The binder covers a patch of helices and connecting loops on a transcriptional regulator from Listeria, where positively charged lysines lie among tyrosines, a methionine and an asparagine. All structures and changes in binding described here come from computation, not from experiment.

The target, possibly one domain of the full protein: MEFLSNKDICLILRKKQTTAYKIIKSLNEEMVDKGYRIVPGYVNKMYFAKRYNLTIESIDNVLKEVTLNDLQPI

The starting binder, an antibody Fv: VH: QVQLQESGPGLVKPSQTLSLTCSFSGFSLSTRGMGVGWIRQPSGKGLEWLAHIDWKDEKYYNPSLKSRLTISKDTSKNQVSLKITSVTAADTAVYFCARGNSKTDAIDDWGQGTLVTVSS VL: DIQMTQSTSSLSASVGDRVTITCRASQDIGDFLSWYQQKPGKAVKLLIYYASNLESGVPSRFSGSGSGTDYTLTISSLQQEDFATYFCLQSFNLPLTFGQGTKLEIK

Folding the sequences together gives this model.
């Protein structure tokens, strides 16, 4: 199953690294409450998409575009 | 023991506001992960999710009806209310209130439903 | 909006039969799918959540399977009380959307 890193969250949500860390931690706490196992420092891509009401396609498009054209990293 | 019960007017005239109340017991809407929502079913047709409100007082509406819907809660009374403005015959349905649970991401308890007919 | 399609609207079967009901999502819903039983005059009952987890108090003859876009509810040996309408719900994205239902009737 695909995961998103802190850097990925920064790119998708246009947030600073400290905010992305808090978001990942909060989402992983929710997943632990549901009985899922998590990977510290990463968030499950499907769960992130669910919680932000995004499509997987839109997330993938953002990451492709930023990788190709990134002029202002976080 | 979780129970939910809908109450509503039975009959509503076109253009009026439909008001529904869900009274529930066996859980509190202040409990983390809990939500209460509304689903409707026109006669012989499928189910349509309308709205829900969660333990953090965040409200979610079906975009197809959003401008007409208002959901609210009274946690101390264990009640959730739904208002639907400007009703038409298309709003004739059985209305269910139901509990959502973030542990299952499912609707784990339903009321028996209340029929609302929109008729001149 | 995510569309949920149950290809069979009505199904005839006999007590003791193995029955399968399918549900297809218009996109990957990550196993955020649940199955429900509806009988006239009774509250709707949750059977299966997260595609395959049996809800407490539901008989073990009910099971769920599938992933991605294709999901199945199976009743291994149909009982008299199982004649009802069955529908799926996706809880991946809002708005929450239901399949149109499959009515299981006595043959």
């Amino acid at each position: 199953m695909e995961f998103l890193s802190n850097k990925d969250i920064c790119l998708i949500l246009r947030k600073k690294q400290t905010t992305a860390y808090k978001i990942i931690k909060s989402l992983n706490e929710e997943m632990v409450d549901k009985g899922y196992r998590i990977v510290p420092g990463y968030v499950n891509k499907m769960y992130f998409a669910k919680r932000y009401n995004l499509t997987i396609e839109s997330i993938d498009n953002v990451l492709k575009e930023v990788t190709l054209n990134d002029l202002q990293p976080i | 023991q979780v129970q939910l019960q809908e109450s509503g007017p039975g009959l509503v005239k076109p253009s009026q506001t439909l008001s529904l109340t869900c009274s529930f017991s066996g859980f509190s809407l202040s409990t983390r992960g809990m939500g209460v929502g509304w689903i409707r079913q026109p006669s012989g047709k499928g189910l349509e999710w309308l709205a829900h409100i969660d333990w953090k007082d965040e409200k979610y509406y079906n975009p197809s009806l959003k401008s007409r819907l208002t959901i609210s809660k009274d946690t101390s009374k264990n009640q959730v209310s739904l208002k639907i403005t400007s009703v038409t015959a298309a709003d004739t349905a059985v209305y269910f209130c139901a509990r959502g649970n973030s542990k299952t991401d499912a609707i784990d308890d339903w009321g028996q439903g209340t029929l609302v007919t929109v008729s001149s | 909006d995510i569309q949920m399609t149950q290809s069979t609207s009505s199904l005839s079967a006999s007590v003791g039969d193995r029955v399968t009901i399918t549900c297809r999502a218009s996109q990957d819903i990550g196993d955020f799918l649940s199955w429900y039983q509806q009988k006239p005059g009774k509250a709707v009952k949750l059977l299966i959540y997260y595609a395959s987890n049996l809800e407490s108090g539901v008989p073990s003859r009910f099971s769920g399977s599938g992933s991605g876009t294709d999901y199945t509810l199976t009743i291994s040996s149909l009982q008299q009380e199982d004649f009802a309408t069955y529908f799926c719900l996706q809880s991946f994205n809002l708005p929450l959307t239901f399949g149109q239902g499959t009515k299981l009737e006595i043959k």

HC and LC denote the binder's heavy and light chains, each numbered sequentially. Every variant is compared with the parent, the best design so far.

## LC L94D

Q: Is the LC L94D variant predicted to bind the target more tightly than the parent?

A: No, predicted binding is essentially unchanged. Leu94, in CDR-L3, hydrogen-bonds to target Asn53 through its backbone, and aspartate keeps that bond. A main-chain contact can plausibly tolerate very different side chains. The parent stays.

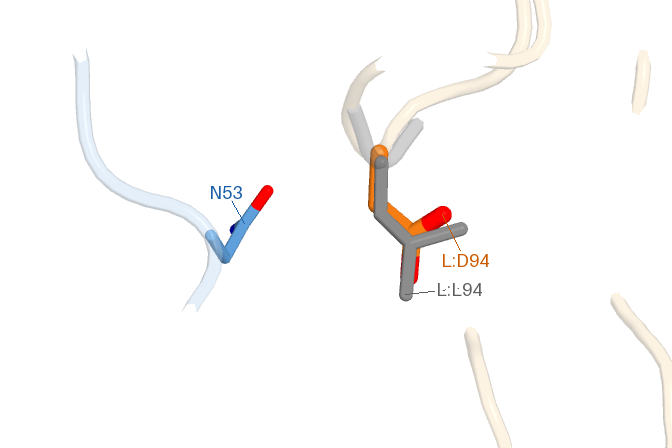
LC L94D beside target Asn53, with the old side chain gray, the new one orange and the target blue. The close-ups each come from a single predicted structure, whose polar contacts are dashed; the description keeps to bonds found in a majority of the models.

## LC Q27Y

Q: Does LC Q27Y disrupt the modelled association with the target?

A: No, modelled association is about the same. Gln27, in CDR-L1, has no steady target contact, whereas tyrosine rests against target Glu57. The added contact brings no evident benefit, and the substitution is not kept.

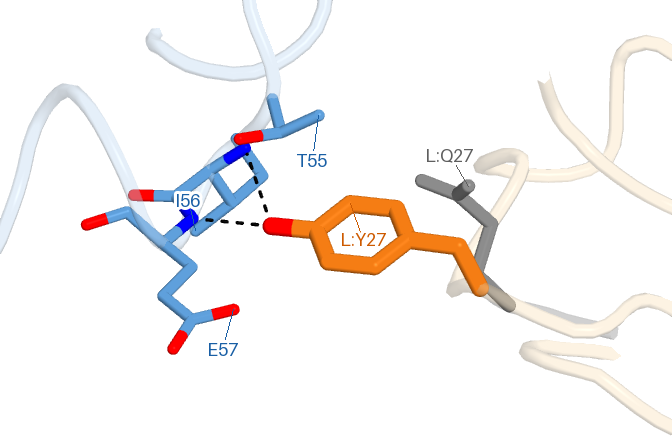
LC Q27Y with target Thr55, Ile56 and Glu57.

## HC R32H

Q: What does HC R32H do to predicted affinity?

A: It lowers it. Arg32, in CDR-H1, only grazes target Glu30 and Asp33, and the histidine variant cannot be placed reliably. Arginine's positive charge may attract these acidic residues even without close contact, while histidine is shorter and mostly neutral. Arg32 stays.

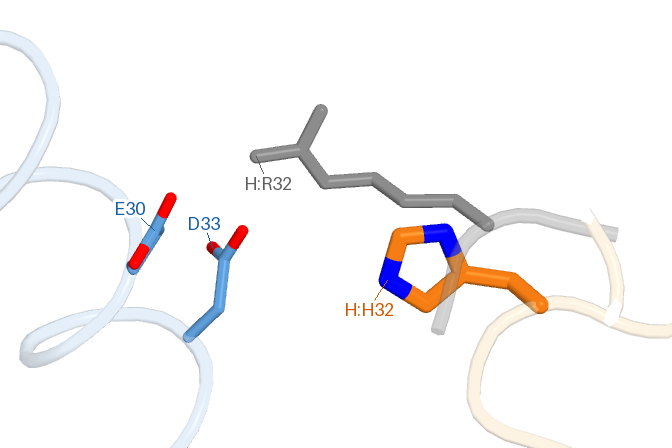
HC R32H with target Glu30 and Asp33.

## LC L94Y

Q: Should I expect LC L94Y to boost binding?

A: No, expect little change. Tyrosine retains the backbone hydrogen bond to target Asn53 and also lies against that residue, while LC Asp28 gains contact with target Met46. As with aspartate, the side chain here seems to matter little. The parent is retained.

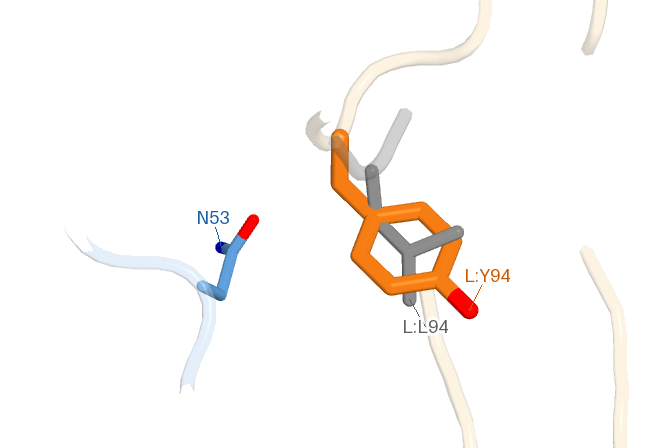
LC L94Y beside target Asn53.

## HC D105S

Q: Does predicted binding survive HC D105S intact?

A: No, it weakens greatly. Asp105, in CDR-H3, forms salt bridges with target Lys34 and Lys50 and sits against Lys50. Uncharged serine cannot form salt bridges, which probably explains the decline, although the variant's pose is uncertain. Asp105 stays.

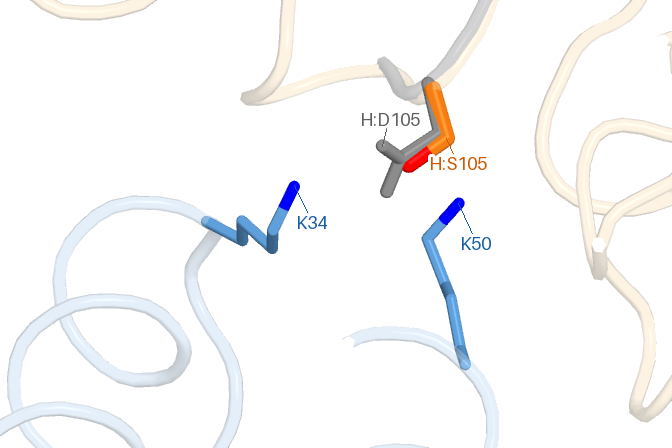
HC D105S, laid onto the parent's pose, with target Lys34 and Lys50.

## LC F92V

Q: Does the LC F92V variant bind more tightly than the parent in the prediction?

A: No, predicted binding is weaker. The ring of Phe92, in CDR-L3, lies against target Met46, Ala49 and Lys50, and no dependable pose emerges with valine. Valine is also hydrophobic, but probably too small to cover this surface. It is not adopted.

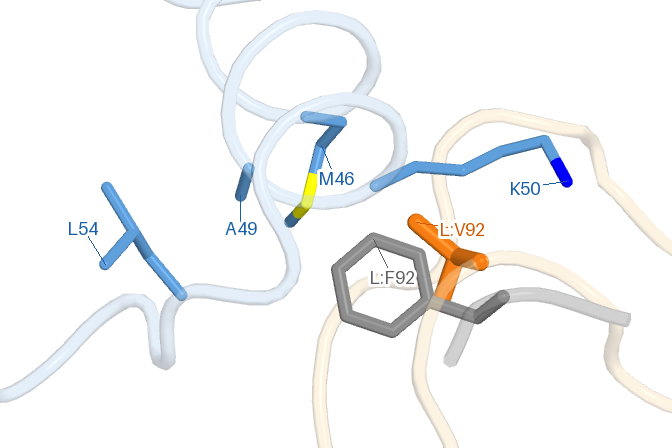
LC F92V with target Met46, Ala49, Lys50 and Leu54.

## HC R32F

Q: Is HC R32F predicted to disrupt association?

A: Yes, predicted association suffers. An uncharged ring replaces the arginine near target Glu30 and Asp33, and the binder's placement becomes uncertain. Histidine and phenylalanine both fall short, consistent with a preference for a long, positive side chain. Arg32 is kept.

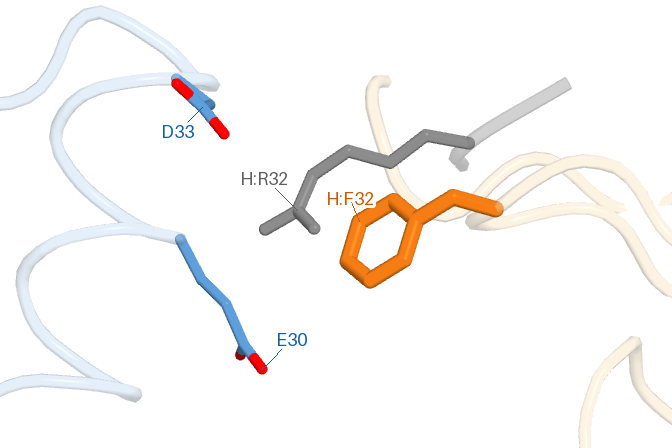
HC R32F with target Glu30 and Asp33.

## LC Y50D, N93A and L94P

Q: What do LC Y50D, N93A and L94P together do to computed affinity?

A: They lower it sharply. In the parent, Tyr50 of CDR-L2 leans on target Tyr36, while Asn93 and the backbone of Leu94 hydrogen-bond to target Asn53. Aspartate removes a ring, alanine removes a polar group, and proline lacks a backbone NH. Any of these could matter, and the variant has no reliable pose to examine. None is kept.

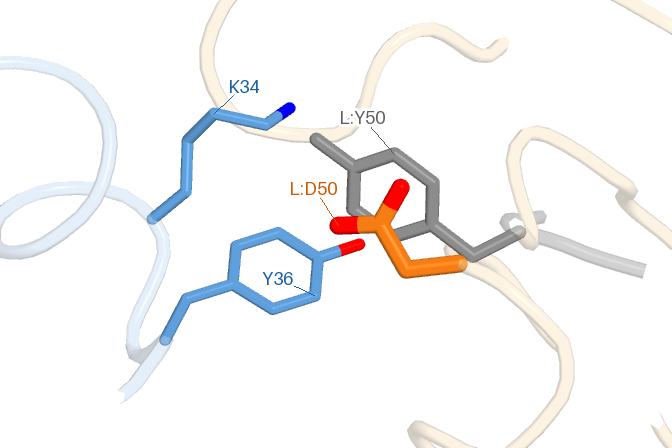
LC Y50D with target Lys34 and Tyr36.

## LC S91N, N93Y and L94M

Q: Should I expect LC S91N, N93Y and L94M together to boost binding?

A: No, expect a decline. In the parent, the backbone of Ser91 hydrogen-bonds to target Lys50, and positions 93 and 94 engage target Asn53. Larger side chains at 91 and 93 may crowd CDR-L3, but the new pose is unresolved and no single substitution can be blamed. The parent stands.

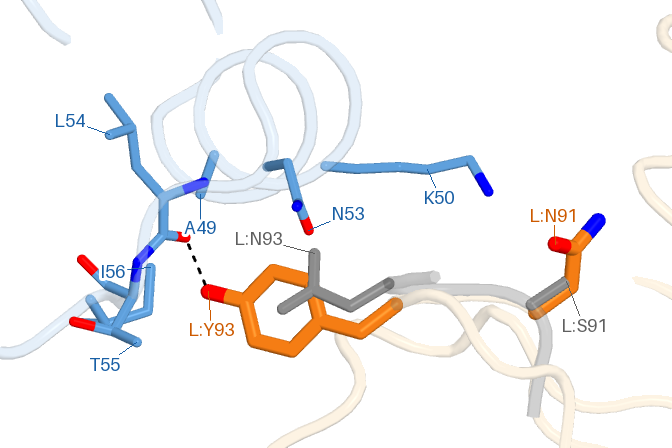
LC N93Y and S91N with target Ala49, Lys50 and Asn53 through Ile56.

## LC N93E

Q: Does modelled binding survive LC N93E intact?

A: Yes, and it improves greatly. Asn93's hydrogen bond to target Asn53 disappears, and glutamate makes no steady contact of its own, but the whole pose shifts. HC Asp105 trades its salt bridges with target Lys34 and Lys50 for one with target Arg51. HC Lys103 takes over from HC Ser102 in making a backbone hydrogen bond to target Lys34, and LC Asp28 meets target Met46.

The gain may come from this repositioning, or from added negative charge near a basic patch. This variant becomes the parent.

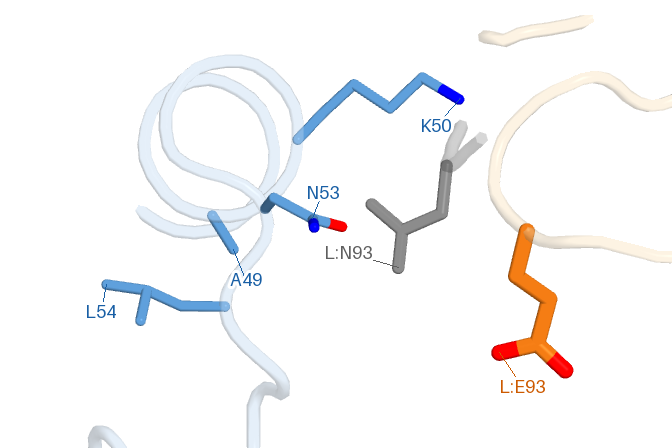
LC N93E with target Ala49, Lys50, Asn53 and Leu54.

## LC F92G

Q: Is the LC F92G variant computed to bind more tightly than the parent?

A: No, computed binding is far weaker. Phe92 now covers target Met46 and Ile56. Glycine removes the side chain and may loosen the loop, and no trustworthy pose is found. Together with the valine result, this suggests a need for hydrophobic bulk. Phe92 stays.

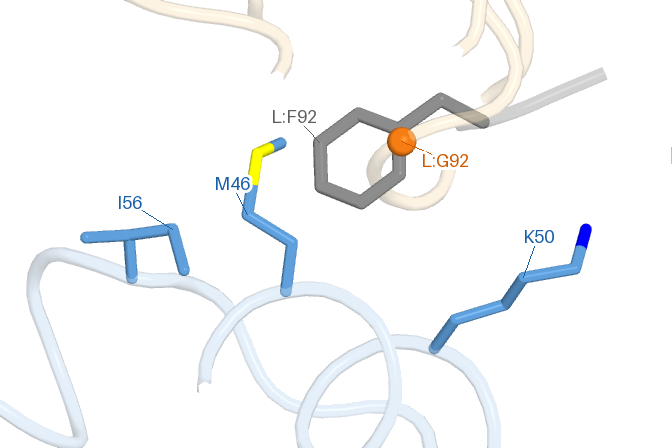
LC F92G with target Met46, Lys50 and Ile56.

## LC F32W

Q: Does LC F32W disrupt the predicted association?

A: Yes, predicted association is weaker. Phe32, in CDR-L1, sits against target Tyr47 and Lys50, and the larger tryptophan also reaches target Met46. Elsewhere, HC Ser102 and Asp105 regain their original bonds to the target's lysines. However, the bonds from HC Lys103 to target Lys34, HC Asp105 to target Arg51, and LC Asp31 to target Tyr36 are lost. The extra packing apparently does not repay that exchange, and the parent stays.

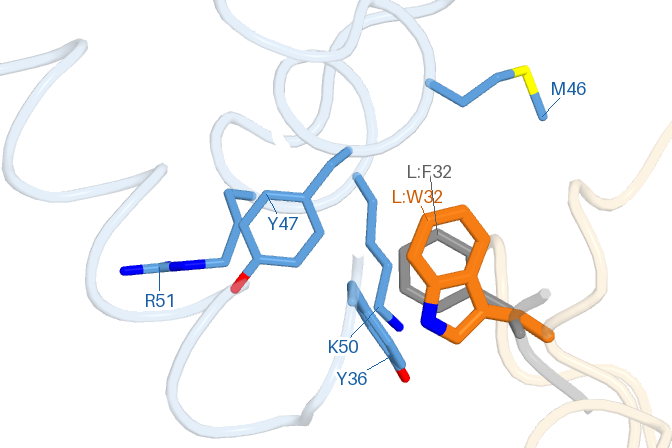
LC F32W with target Tyr36, Met46, Tyr47, Lys50 and Arg51.

## HC G35D

Q: What does HC G35D do to predicted affinity?

A: It raises it. Neither glycine nor aspartate at this CDR-H1 position touches the target steadily, so the contacts do not explain the gain. An indirect effect on loop shape or overall charge is possible. The new parent carries HC G35D and LC N93E.

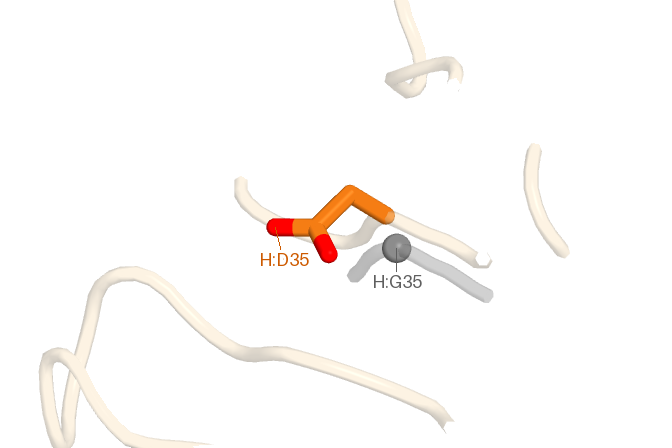
HC G35D, with no target residue close enough to be drawn.

## HC D105E, LC D28V and LC Y50W

Q: Should I expect HC D105E with LC D28V and Y50W to boost binding?

A: No, expect a steep decline. In the parent, HC Asp105 pairs with target Arg51, LC Asp28 touches target Met46, and LC Tyr50 nestles against target Met31, Lys34, Tyr36 and Tyr47. Glutamate lengthens the charged side chain, valine removes a charge, and tryptophan adds bulk. The variant cannot be positioned with confidence, and the effects cannot be separated. All are dropped.

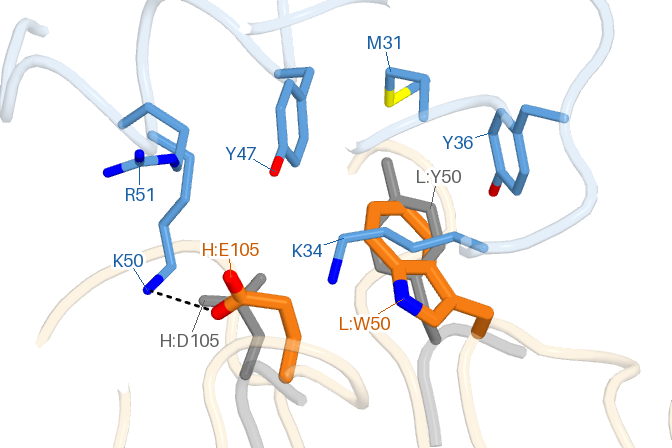
LC Y50W and HC D105E with target Met31, Lys34, Tyr36, Tyr47, Lys50 and Arg51.

## LC E93L

Q: Does computed binding survive LC E93L intact?

A: No, it weakens. Leucine settles against target Asn53 and Thr55, where glutamate has no steady partner, and the pose moves. HC Ser102 and Asp105 bond to target Lys34 again, and Asp105 rests on target Lys50. The bonds from HC Lys103 to target Lys34, HC Asp105 to target Arg51, and LC Asp31 to target Tyr36 disappear. In this parent, leucine's packing seems not to offset the lost charge or altered pose. Glu93 stays.

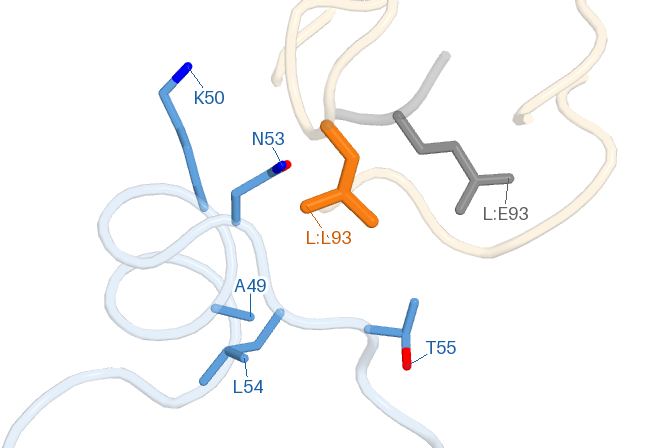
LC E93L with target Ala49, Lys50, Asn53, Leu54 and Thr55.

## LC D28Y, I29W and S91W

Q: Is the variant with LC D28Y, I29W and S91W predicted to bind more tightly than the parent?

A: No, predicted binding is much weaker. In the parent, Asp28 contacts target Met46, Ile29 just brushes it, and the backbone of Ser91 bonds to target Lys50. Large rings at all these positions may distort CDR-L1 and CDR-L3, but no clear pose is available to check this. None is carried forward.

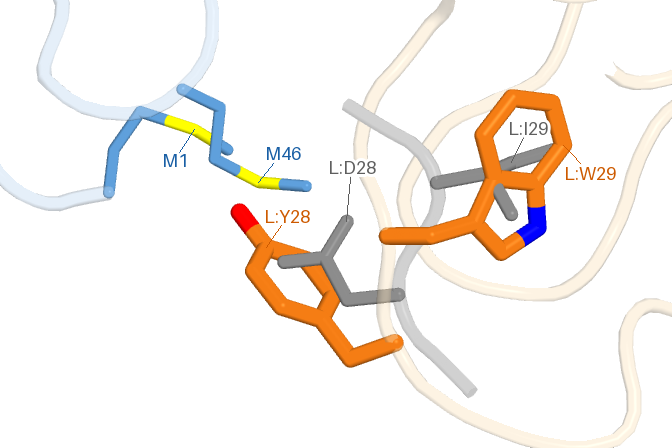
LC D28Y and I29W, laid onto the parent's pose, with target Met1 and Met46.

## LC F32W, Y50R and E93L

Q: Do LC F32W, Y50R and E93L together disrupt the modelled association?

A: No, modelled association is promoted. Trp32 adds target Met46 to phenylalanine's contacts with Tyr47 and Lys50, and Leu93 rests on target Asn53. Arg50 gives up tyrosine's contacts with target Met31 and Tyr47, but stays against Lys34 and Tyr36 and hydrogen-bonds to the backbone of Lys34.

The pose shifts, restoring HC Asp105's salt bridges with target Lys34 and Lys50 and HC Ser102's backbone bond to Lys34. HC Asp105 leaves target Arg51, and HC Lys103 and LC Asn53 lose their hydrogen bonds to target Lys34.

F32W and E93L each weaken predicted binding alone, so their value appears to depend on context. Arg50 may suit the pose they favor, but it is never tested separately. All three substitutions are kept.

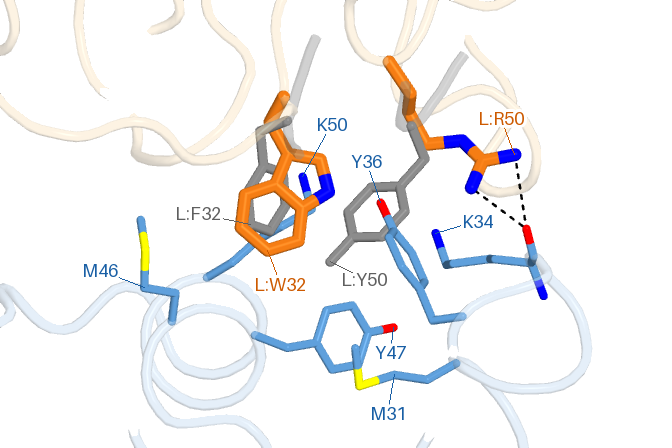
LC Y50R and F32W with target Met31, Lys34, Tyr36, Met46, Tyr47 and Lys50.

## What the target favors

The best design overall carries HC G35D with LC F32W, Y50R and N93L. Its interface is modelled with confidence, and it is predicted to bind far better than the starting design.

Its sequence: VH: QVQLQESGPGLVKPSQTLSLTCSFSGFSLSTRGMDVGWIRQPSGKGLEWLAHIDWKDEKYYNPSLKSRLTISKDTSKNQVSLKITSVTAADTAVYFCARGNSKTDAIDDWGQGTLVTVSS VL: DIQMTQSTSSLSASVGDRVTITCRASQDIGDWLSWYQQKPGKAVKLLIYRASNLESGVPSRFSGSGSGTDYTLTISSLQQEDFATYFCLQSFLLPLTFGQGTKLEIK

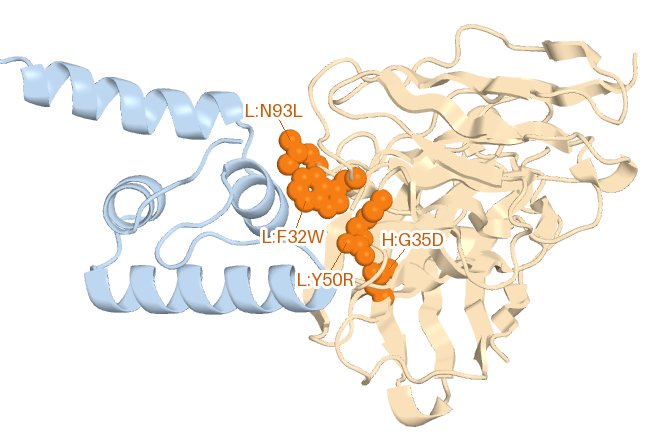
The final complex, with the target pale blue, the binder pale orange and the side chains that differ from the start as orange spheres.

The predictions favor aspartate at HC 105, facing the target's basic residues Lys34, Lys50 and Arg51. They also favor a large hydrophobic ring at LC 92, over target Met46 and Ile56. Arginine is preferred at HC 32, near target Glu30 and Asp33, and aspartate helps at HC 35 without a steady contact.

LC Trp32 against target Met46, Tyr47 and Lys50, LC Arg50 against target Lys34 and Tyr36, and LC Leu93 against target Asn53 are favored as a set. With the original Phe32 and Tyr50, glutamate is preferred at LC 93. HC 102, LC 91 and LC 94 contribute backbone hydrogen bonds, and LC 94 tolerates aspartate or tyrosine in the starting design.

The predictions argue against removing the charge at HC 105, shrinking LC 92, replacing HC Arg32 with a ring, or adding several bulky residues to the light-chain loops at once. A new contact is not enough by itself, because its predicted value depends on how the rest of the binder sits.